The binder covers a surface of a DUF1828 domain-containing protein from Lactobacillus where beta strands, loops and a helix present a mixture of aromatic, aliphatic and polar side chains. The binder itself is a 90-residue miniprotein. All structures here, and all verdicts on sequence changes, come from computer prediction rather than measurement.

Target sequence: MFDNSLFDVLSSSWNNWKDDDIAIKPYEENEYIVLTNRVNGLNDGISFYLTLNDDGTYSLTDKILTSYLVDSQITNIRPLMNDLARMAAEYGVLIANQGAFVNNGIGLSNLNSAVQNFAELLDNVVDYAQLNAR

Starting binder sequence: QSYFPSREAAIEYIVAKAREIAAKVDKPAEITVDGDVVTANGGIRVEVNEDGTIKRYSPPTDGLRLGDLASFEIYRFIFQLQHRILMAER

At the outset, the binder's fourth strand lies against target Tyr27, its second helix runs across target Asp44, Gly45 and Ser47, and the loop between them reaches target Ile64. Each design is made from the best design so far and compared with it.

The first design carries Y57I+L64E+R76K. Binder Tyr57 hydrogen-bonds to target Tyr27 through the backbone and also to Tyr49, binder Leu64 rests on target Ile64, and binder Arg76 forms a salt bridge with target Asp44. The design ranks lower, and no reliable binding arrangement is predicted. Lysine keeps arginine's charge but has less reach and hydrogen-bonding capacity, though any of the three mutations could be responsible.

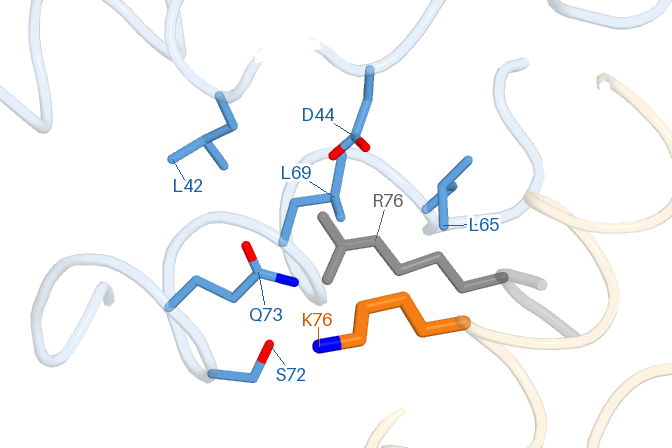
R76K near target Asp44, Leu69 and Gln73, with the old side chain gray, the new one orange and target residues blue. In every panel, a dashed line is a polar contact in that particular model; the text follows the consensus of the predictions, so the two can differ.

Next comes L64A+F79M+R90I. Binder Leu64 contacts target Ile64, binder Phe79 lies against target Ser47, Tyr49 and Leu65, and binder Arg90 only grazes target Asn37. The ranking is essentially unchanged, and the mutations are not kept. The binder shifts: its Met79 holds target Ser47 and Leu65 but not Tyr49, its Ala64 brushes target Gln98, and its Ile90 finds no lasting partner. New contacts, such as binder Pro59 on target Lys63, may offset the losses.

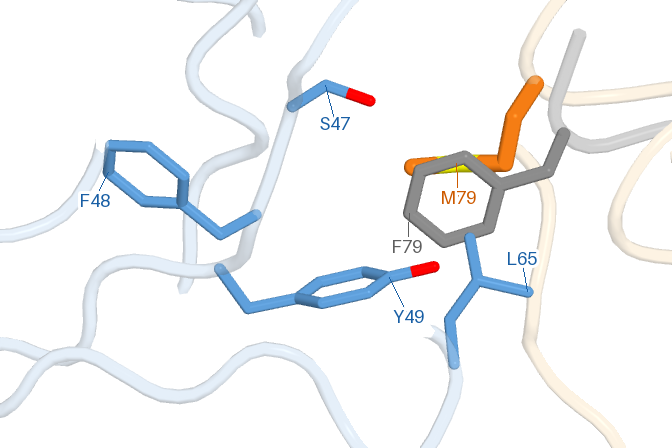
F79M beside target Ser47, Tyr49 and Leu65.

L64Q+L66M+Q80R alters binder Leu64, on target Ile64; binder Leu66, which skims target Asp71; and binder Gln80, which lies on target Asp44 and hydrogen-bonds to the Gly45 backbone. This design ranks far lower, with no dependable placement on the target. Arginine may be too long for the backbone bond, or glutamine too polar for an isoleucine neighbor, but the effects cannot be separated.

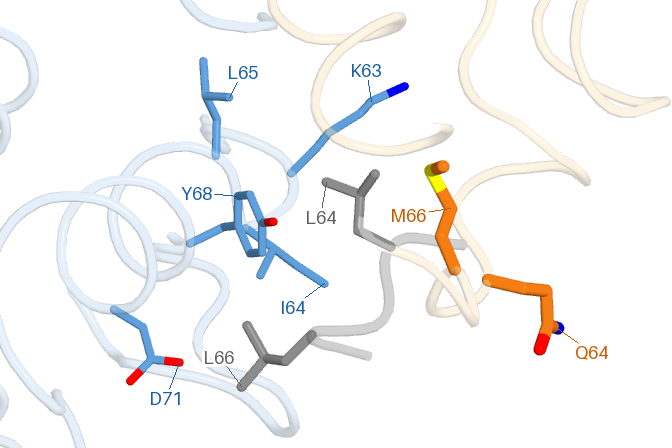
L64Q+L66M, laid onto the earlier design's pose, near target Ile64, Tyr68 and Asp71.

E73K reverses the charge of a binder helix residue that only brushes target Ser72 and Gln73. It ranks lower, and the predicted complex becomes uncertain. Such light contacts do not explain the result, although a lysine might repel the binder's own Arg76, one turn away.

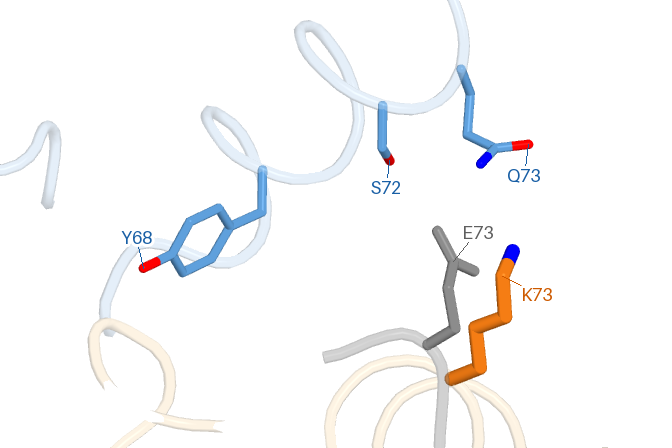
E73K near target Tyr68, Ser72 and Gln73.

F72S+Q80K+I85V also changes the second helix. Binder Phe72 leans on target Tyr68, binder Gln80 bonds to the backbone of target Gly45, and binder Ile85 has no persistent target contact. The combination ranks lower and yields no trustworthy pose. Losing the glutamine amide is one possible cause, but no mutation is isolated here.

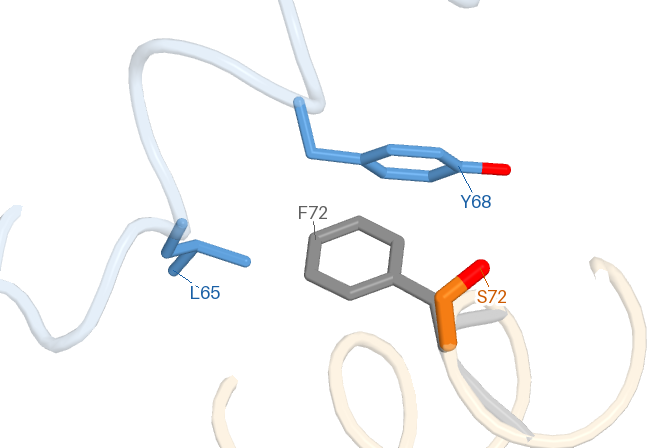
F72S, laid onto the earlier design's pose, beside target Leu65 and Tyr68.

H83W enlarges a binder histidine that sits against target Gly45. The result ranks lower, without a well-defined complex. Because glycine has no side chain, the helix approaches the target backbone closely here, and tryptophan is probably a poor fit in both size and polarity.

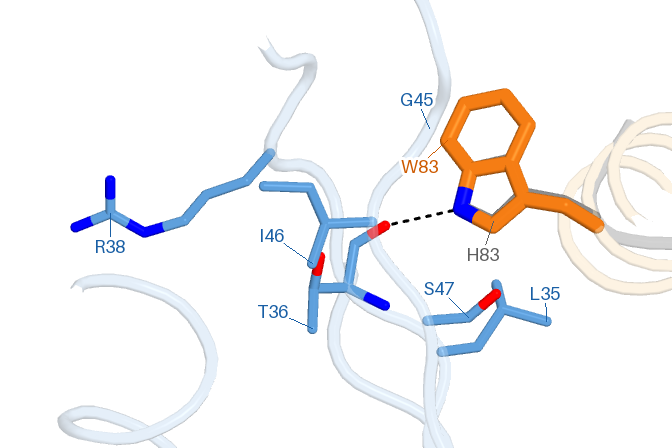
H83W near target Leu35, Gly45 and Ser47.

Q80G removes the side chain with which binder Gln80 meets target Asp44 and the Gly45 backbone. It ranks lower, and the binder's position is left in doubt. This single change suggests that the glutamine helps anchor the helix, although glycine may also loosen the helix itself.

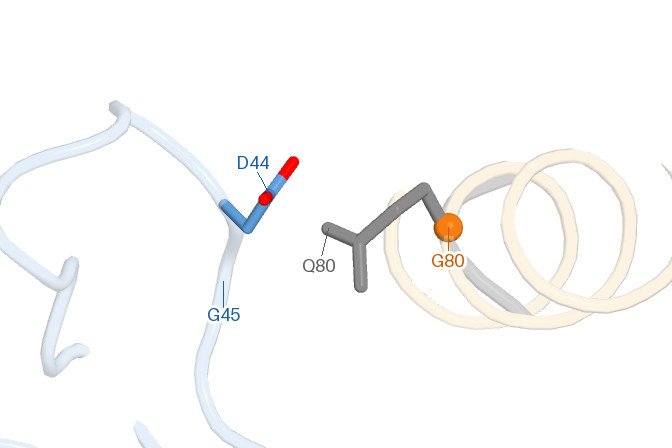
Q80G beside target Asp44 and Gly45.

M87L replaces a binder methionine in faint contact with target Thr36 and Asn37. Again the design ranks lower, with no secure pose. The contacts offer little explanation; perhaps branched leucine fits less easily than flexible methionine.

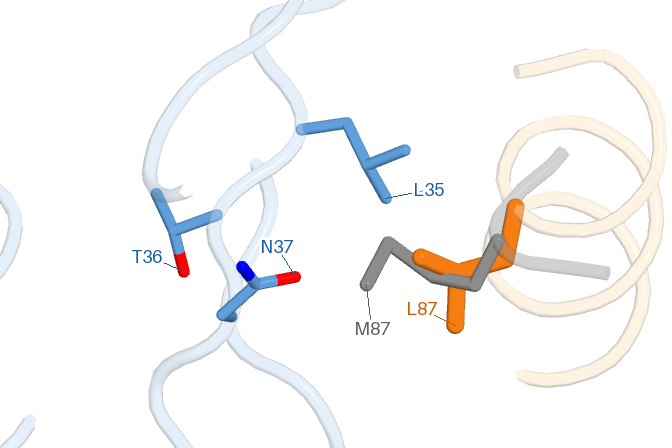
M87L near target Leu35, Thr36 and Asn37.

Y57W+L69I+M87V changes binder Tyr57, the partner of target Tyr27 and Tyr49; binder Leu69, which has no regular target contact; and binder Met87, at the edge of target Thr36 and Asn37. It ranks lower and cannot be placed with confidence. Tryptophan lacks tyrosine's hydroxyl, while isoleucine and valine suit helices less well than the residues they replace, so several causes are plausible.

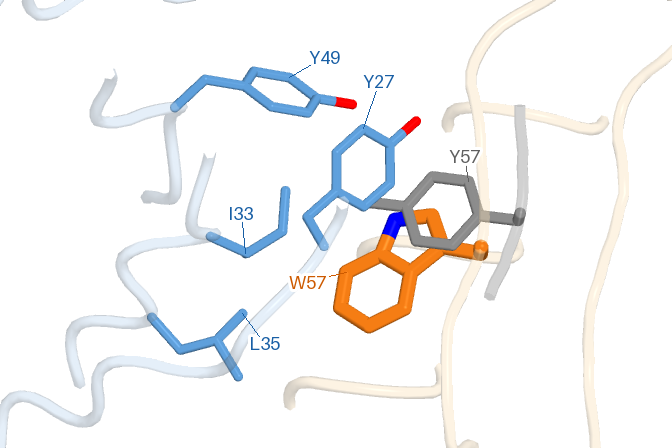
Y57W among target Tyr27, Ile33, Leu35 and Tyr49.

F72G strips away the binder ring that leans on target Tyr68. The design ranks far higher and becomes the best design so far. Gly72 hardly meets the tyrosine, but its neighbors engage: binder Leu64 reaches target Leu65, binder Leu66 reaches target Ser67, and binder Glu73 gains a backbone hydrogen bond with target Tyr68. The ring probably kept the binder from settling against this helix. Serine is also small, but its effect in F72S+Q80K+I85V may have been masked by the other mutations.

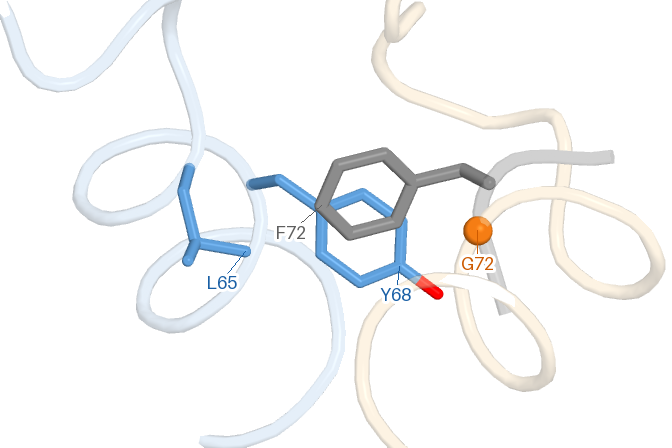
F72G beside target Leu65 and Tyr68.

With Gly72 in place, the next design adds K24R+L66R+F79H. Binder Lys24 has no stable target contact, binder Leu66 now lies on target Ser67, Tyr68 and Asp71, and binder Phe79 on target Ile33, Ser47, Tyr49 and Leu65. It ranks higher, and all three mutations are carried forward. Binder His79 hydrogen-bonds to the side chain and backbone of target Ser47 while still touching Leu65; neither new arginine has a steady partner. The binder shifts, bringing its Pro60 onto target Tyr68 and its Leu69 onto target Ser72. A polar ring plausibly suits the serine, but the credit belongs to the set.

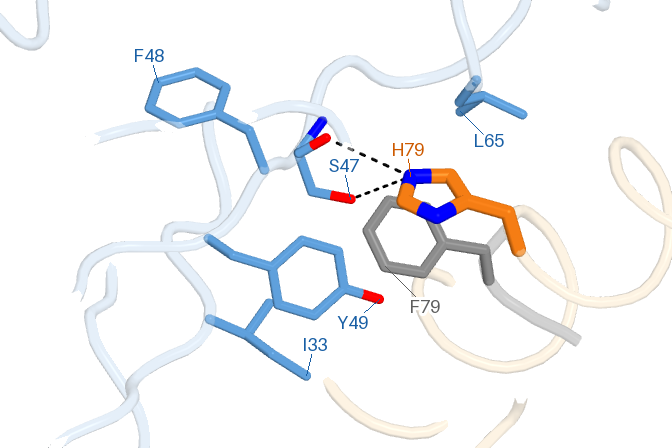
F79H among target Ile33, Ser47, Tyr49 and Leu65.

K55L+R56F+H83F makes three binder positions hydrophobic. Lys55 grazes target Tyr27, Arg56 lies on that ring and forms a salt bridge with target Glu28, and His83 contacts target Leu35 and Gly45 and now hydrogen-bonds to Ser47. The design ranks far lower. Binder Leu55 and Phe56 both engage target Tyr27, and binder Phe83 keeps the histidine's neighbors, but the salt bridge and the bond from position 83 disappear. The pose moves, and binder Tyr57 loses its hydrogen bonds too. Nonpolar packing apparently cannot replace these polar links.

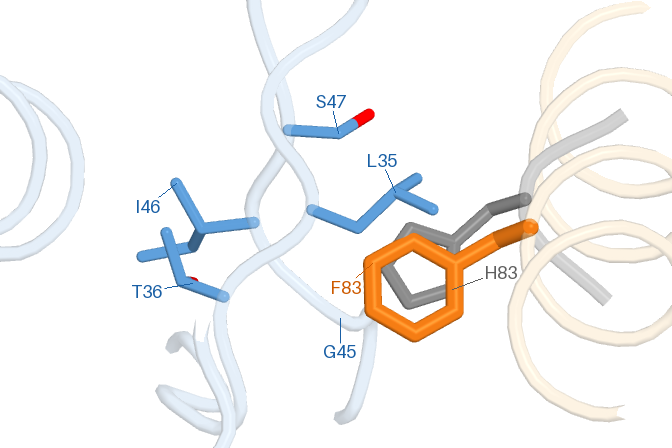
H83F near target Leu35, Gly45 and Ser47.

R90M changes the binder's terminal residue, which in the current pose forms a salt bridge with target Asp21 and touches Ala23. It ranks higher and is retained. Binder Met90 lies against target Ala23 and Lys25. An exposed salt bridge is often worth little, and methionine may fit better beside a methyl group and a lysine's hydrocarbon stem, without bringing a like charge. The earlier isoleucine, tried in another pose, found no such contact.

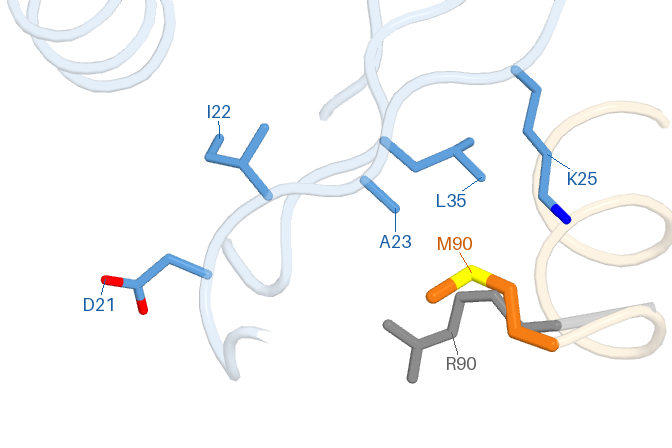
R90M near target Asp21, Ala23 and Lys25.

H83L acts alone on the binder histidine that contacts target Leu35 and Gly45 and bonds to Ser47. This design ranks far lower, and no convincing complex emerges. Leucine cannot hydrogen-bond through its side chain. Together with the tryptophan result, this suggests that the site needs a compact polar ring.

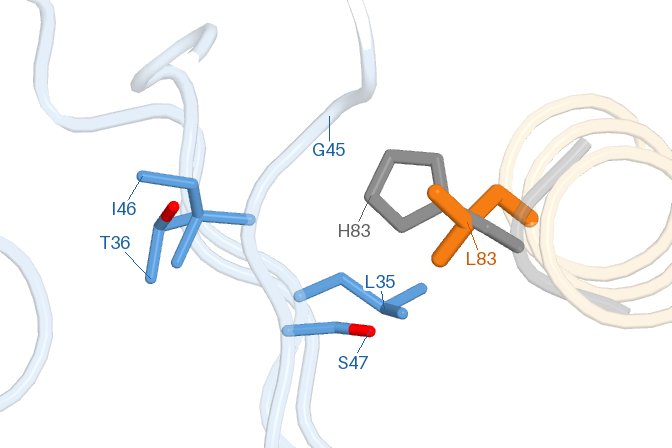
H83L near target Leu35, Gly45 and Ser47.

R66L restores the original leucine in the binder loop, where Arg66 now rests against target Asn76. It ranks far lower. Binder Leu66 returns to target Ser67, Tyr68 and Asp71, and the pose shifts, separating binder Pro59 from target Ile64 and binder Pro60 and Gly63 from target Tyr68. Arginine therefore seems to matter by favoring a loop placement that lets other residues engage, and it probably contributed to the gain from K24R+L66R+F79H.

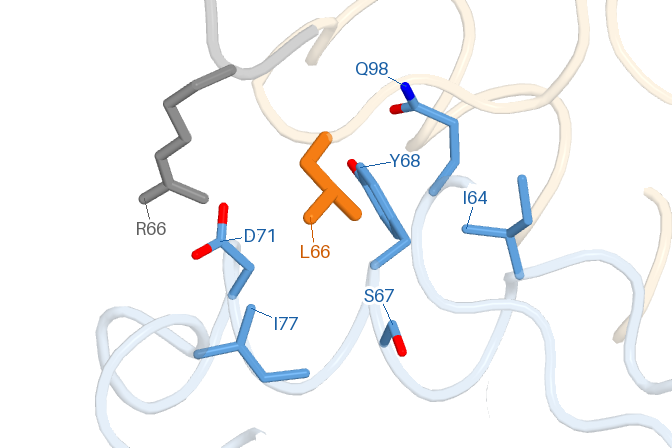
R66L, with the old binder laid onto the new pose, near target Ser67, Tyr68 and Asp71.

R56M+Y57Q+Q80M replaces binder Arg56, paired with target Glu28; binder Tyr57, bonded to target Tyr27 and Tyr49; and binder Gln80, bonded to the target Gly45 backbone. The ranking is far lower. Binder Met56 makes a backbone hydrogen bond with target Tyr27, binder Gln57 has no consistent contact, and binder Met80 merely rests on target Asp44. Losing polar anchors on both strand and helix probably outweighs the new contacts that binder Lys55 and Gln82 make with target Tyr27.

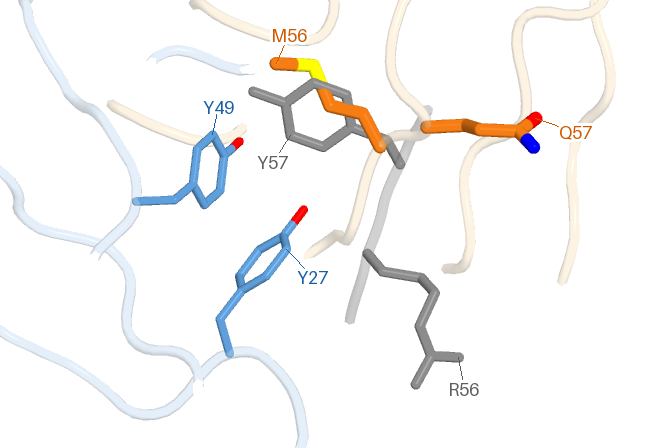
R56M+Y57Q, with the old binder laid onto the new pose, beside target Tyr27 and Tyr49.

E73F+R76K+H83N changes one face of the binder's second helix. Glu73 now hydrogen-bonds to target Gln73, Arg76 links target Asp44, Gln73 and the Leu42 backbone, and His83 bonds to target Ser47. The design ranks far lower, with no credible pose. Phenylalanine cannot make glutamate's bond, lysine is unlikely to span all of arginine's partners, and asparagine may fall short of the serine, though their individual shares are unknown.

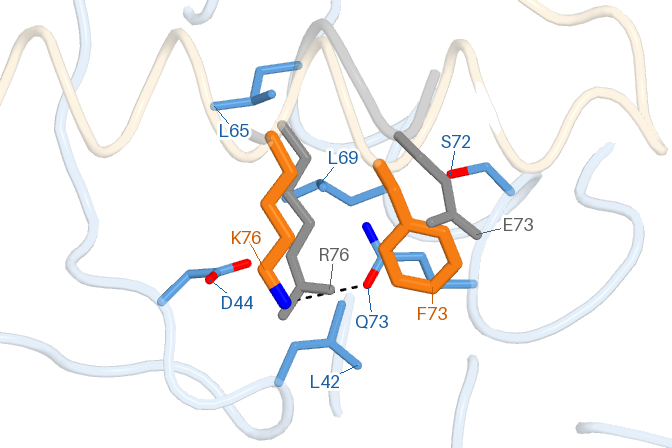
R76K and E73F near target Leu42, Asp44, Leu69 and Gln73.

Y57I+R66D+H83G alters binder Tyr57, bonded to target Tyr27 and Tyr49; binder Arg66, on target Asn76; and binder His83, on target Leu35, Gly45 and Ser47. It ranks far lower. Binder Ile57 keeps only the backbone bond to target Tyr27. Binder Asp66 gains a salt bridge with target Arg78 but sits near the like charge of Asp71. Binder Gly83 scarcely reaches target Leu35, and binder His79 trades its bonds with target Ser47 for one with Tyr49. Repulsion and the abandoned serine may both contribute.

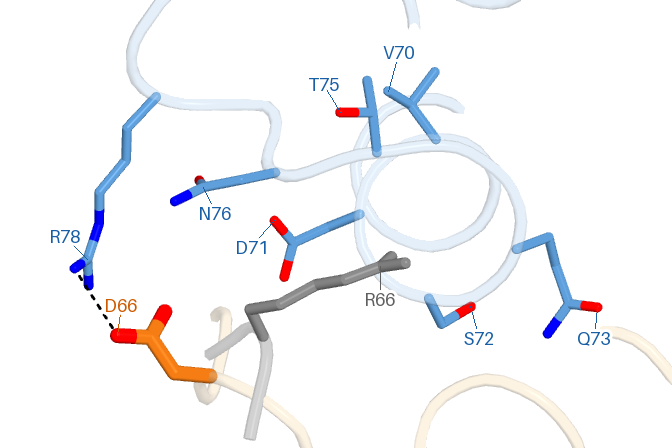
R66D near target Asp71, Asn76 and Arg78.

The best design overall carries K24R+L66R+F72G+F79H+R90M. It ranks far higher than the starting binder, and its interface is predicted with confidence.

Final binder sequence: QSYFPSREAAIEYIVAKAREIAARVDKPAEITVDGDVVTANGGIRVEVNEDGTIKRYSPPTDGLRRGDLASGEIYRFIHQLQHRILMAEM

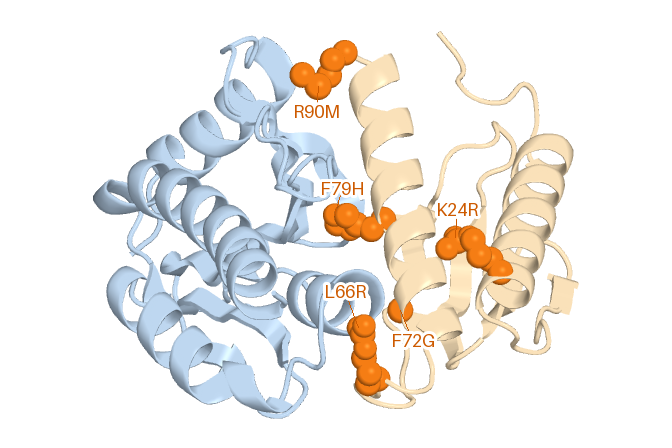
The whole final complex, with the target pale blue, the binder pale orange and side chains that differ from the start as orange spheres.

Against this target, the predictions favor a binder helix with well-placed polar side chains: Arg76 for target Asp44 and Gln73, Gln80 for the target Gly45 backbone, His79 and His83 for target Ser47, and Glu73 beside target Gln73. On the binder's strand, they favor Arg56 opposite target Glu28 and Tyr57 against target Tyr27 and Tyr49, although the evidence for these, as for Arg76 and His79, comes from combined mutations. Near target Tyr68 they favor room, with glycine at binder position 72 and arginine at 66 apparently letting the loop settle. Flexible methionines at binder positions 87 and 90 suit the patch formed by target Leu35, Ala23 and Lys25. The predictions disfavor a bulky ring at binder position 72, leucine at 66 or 87, lysine at 73, glycine at 80, and trading the histidine at 83 or the other polar anchors for hydrophobic bulk.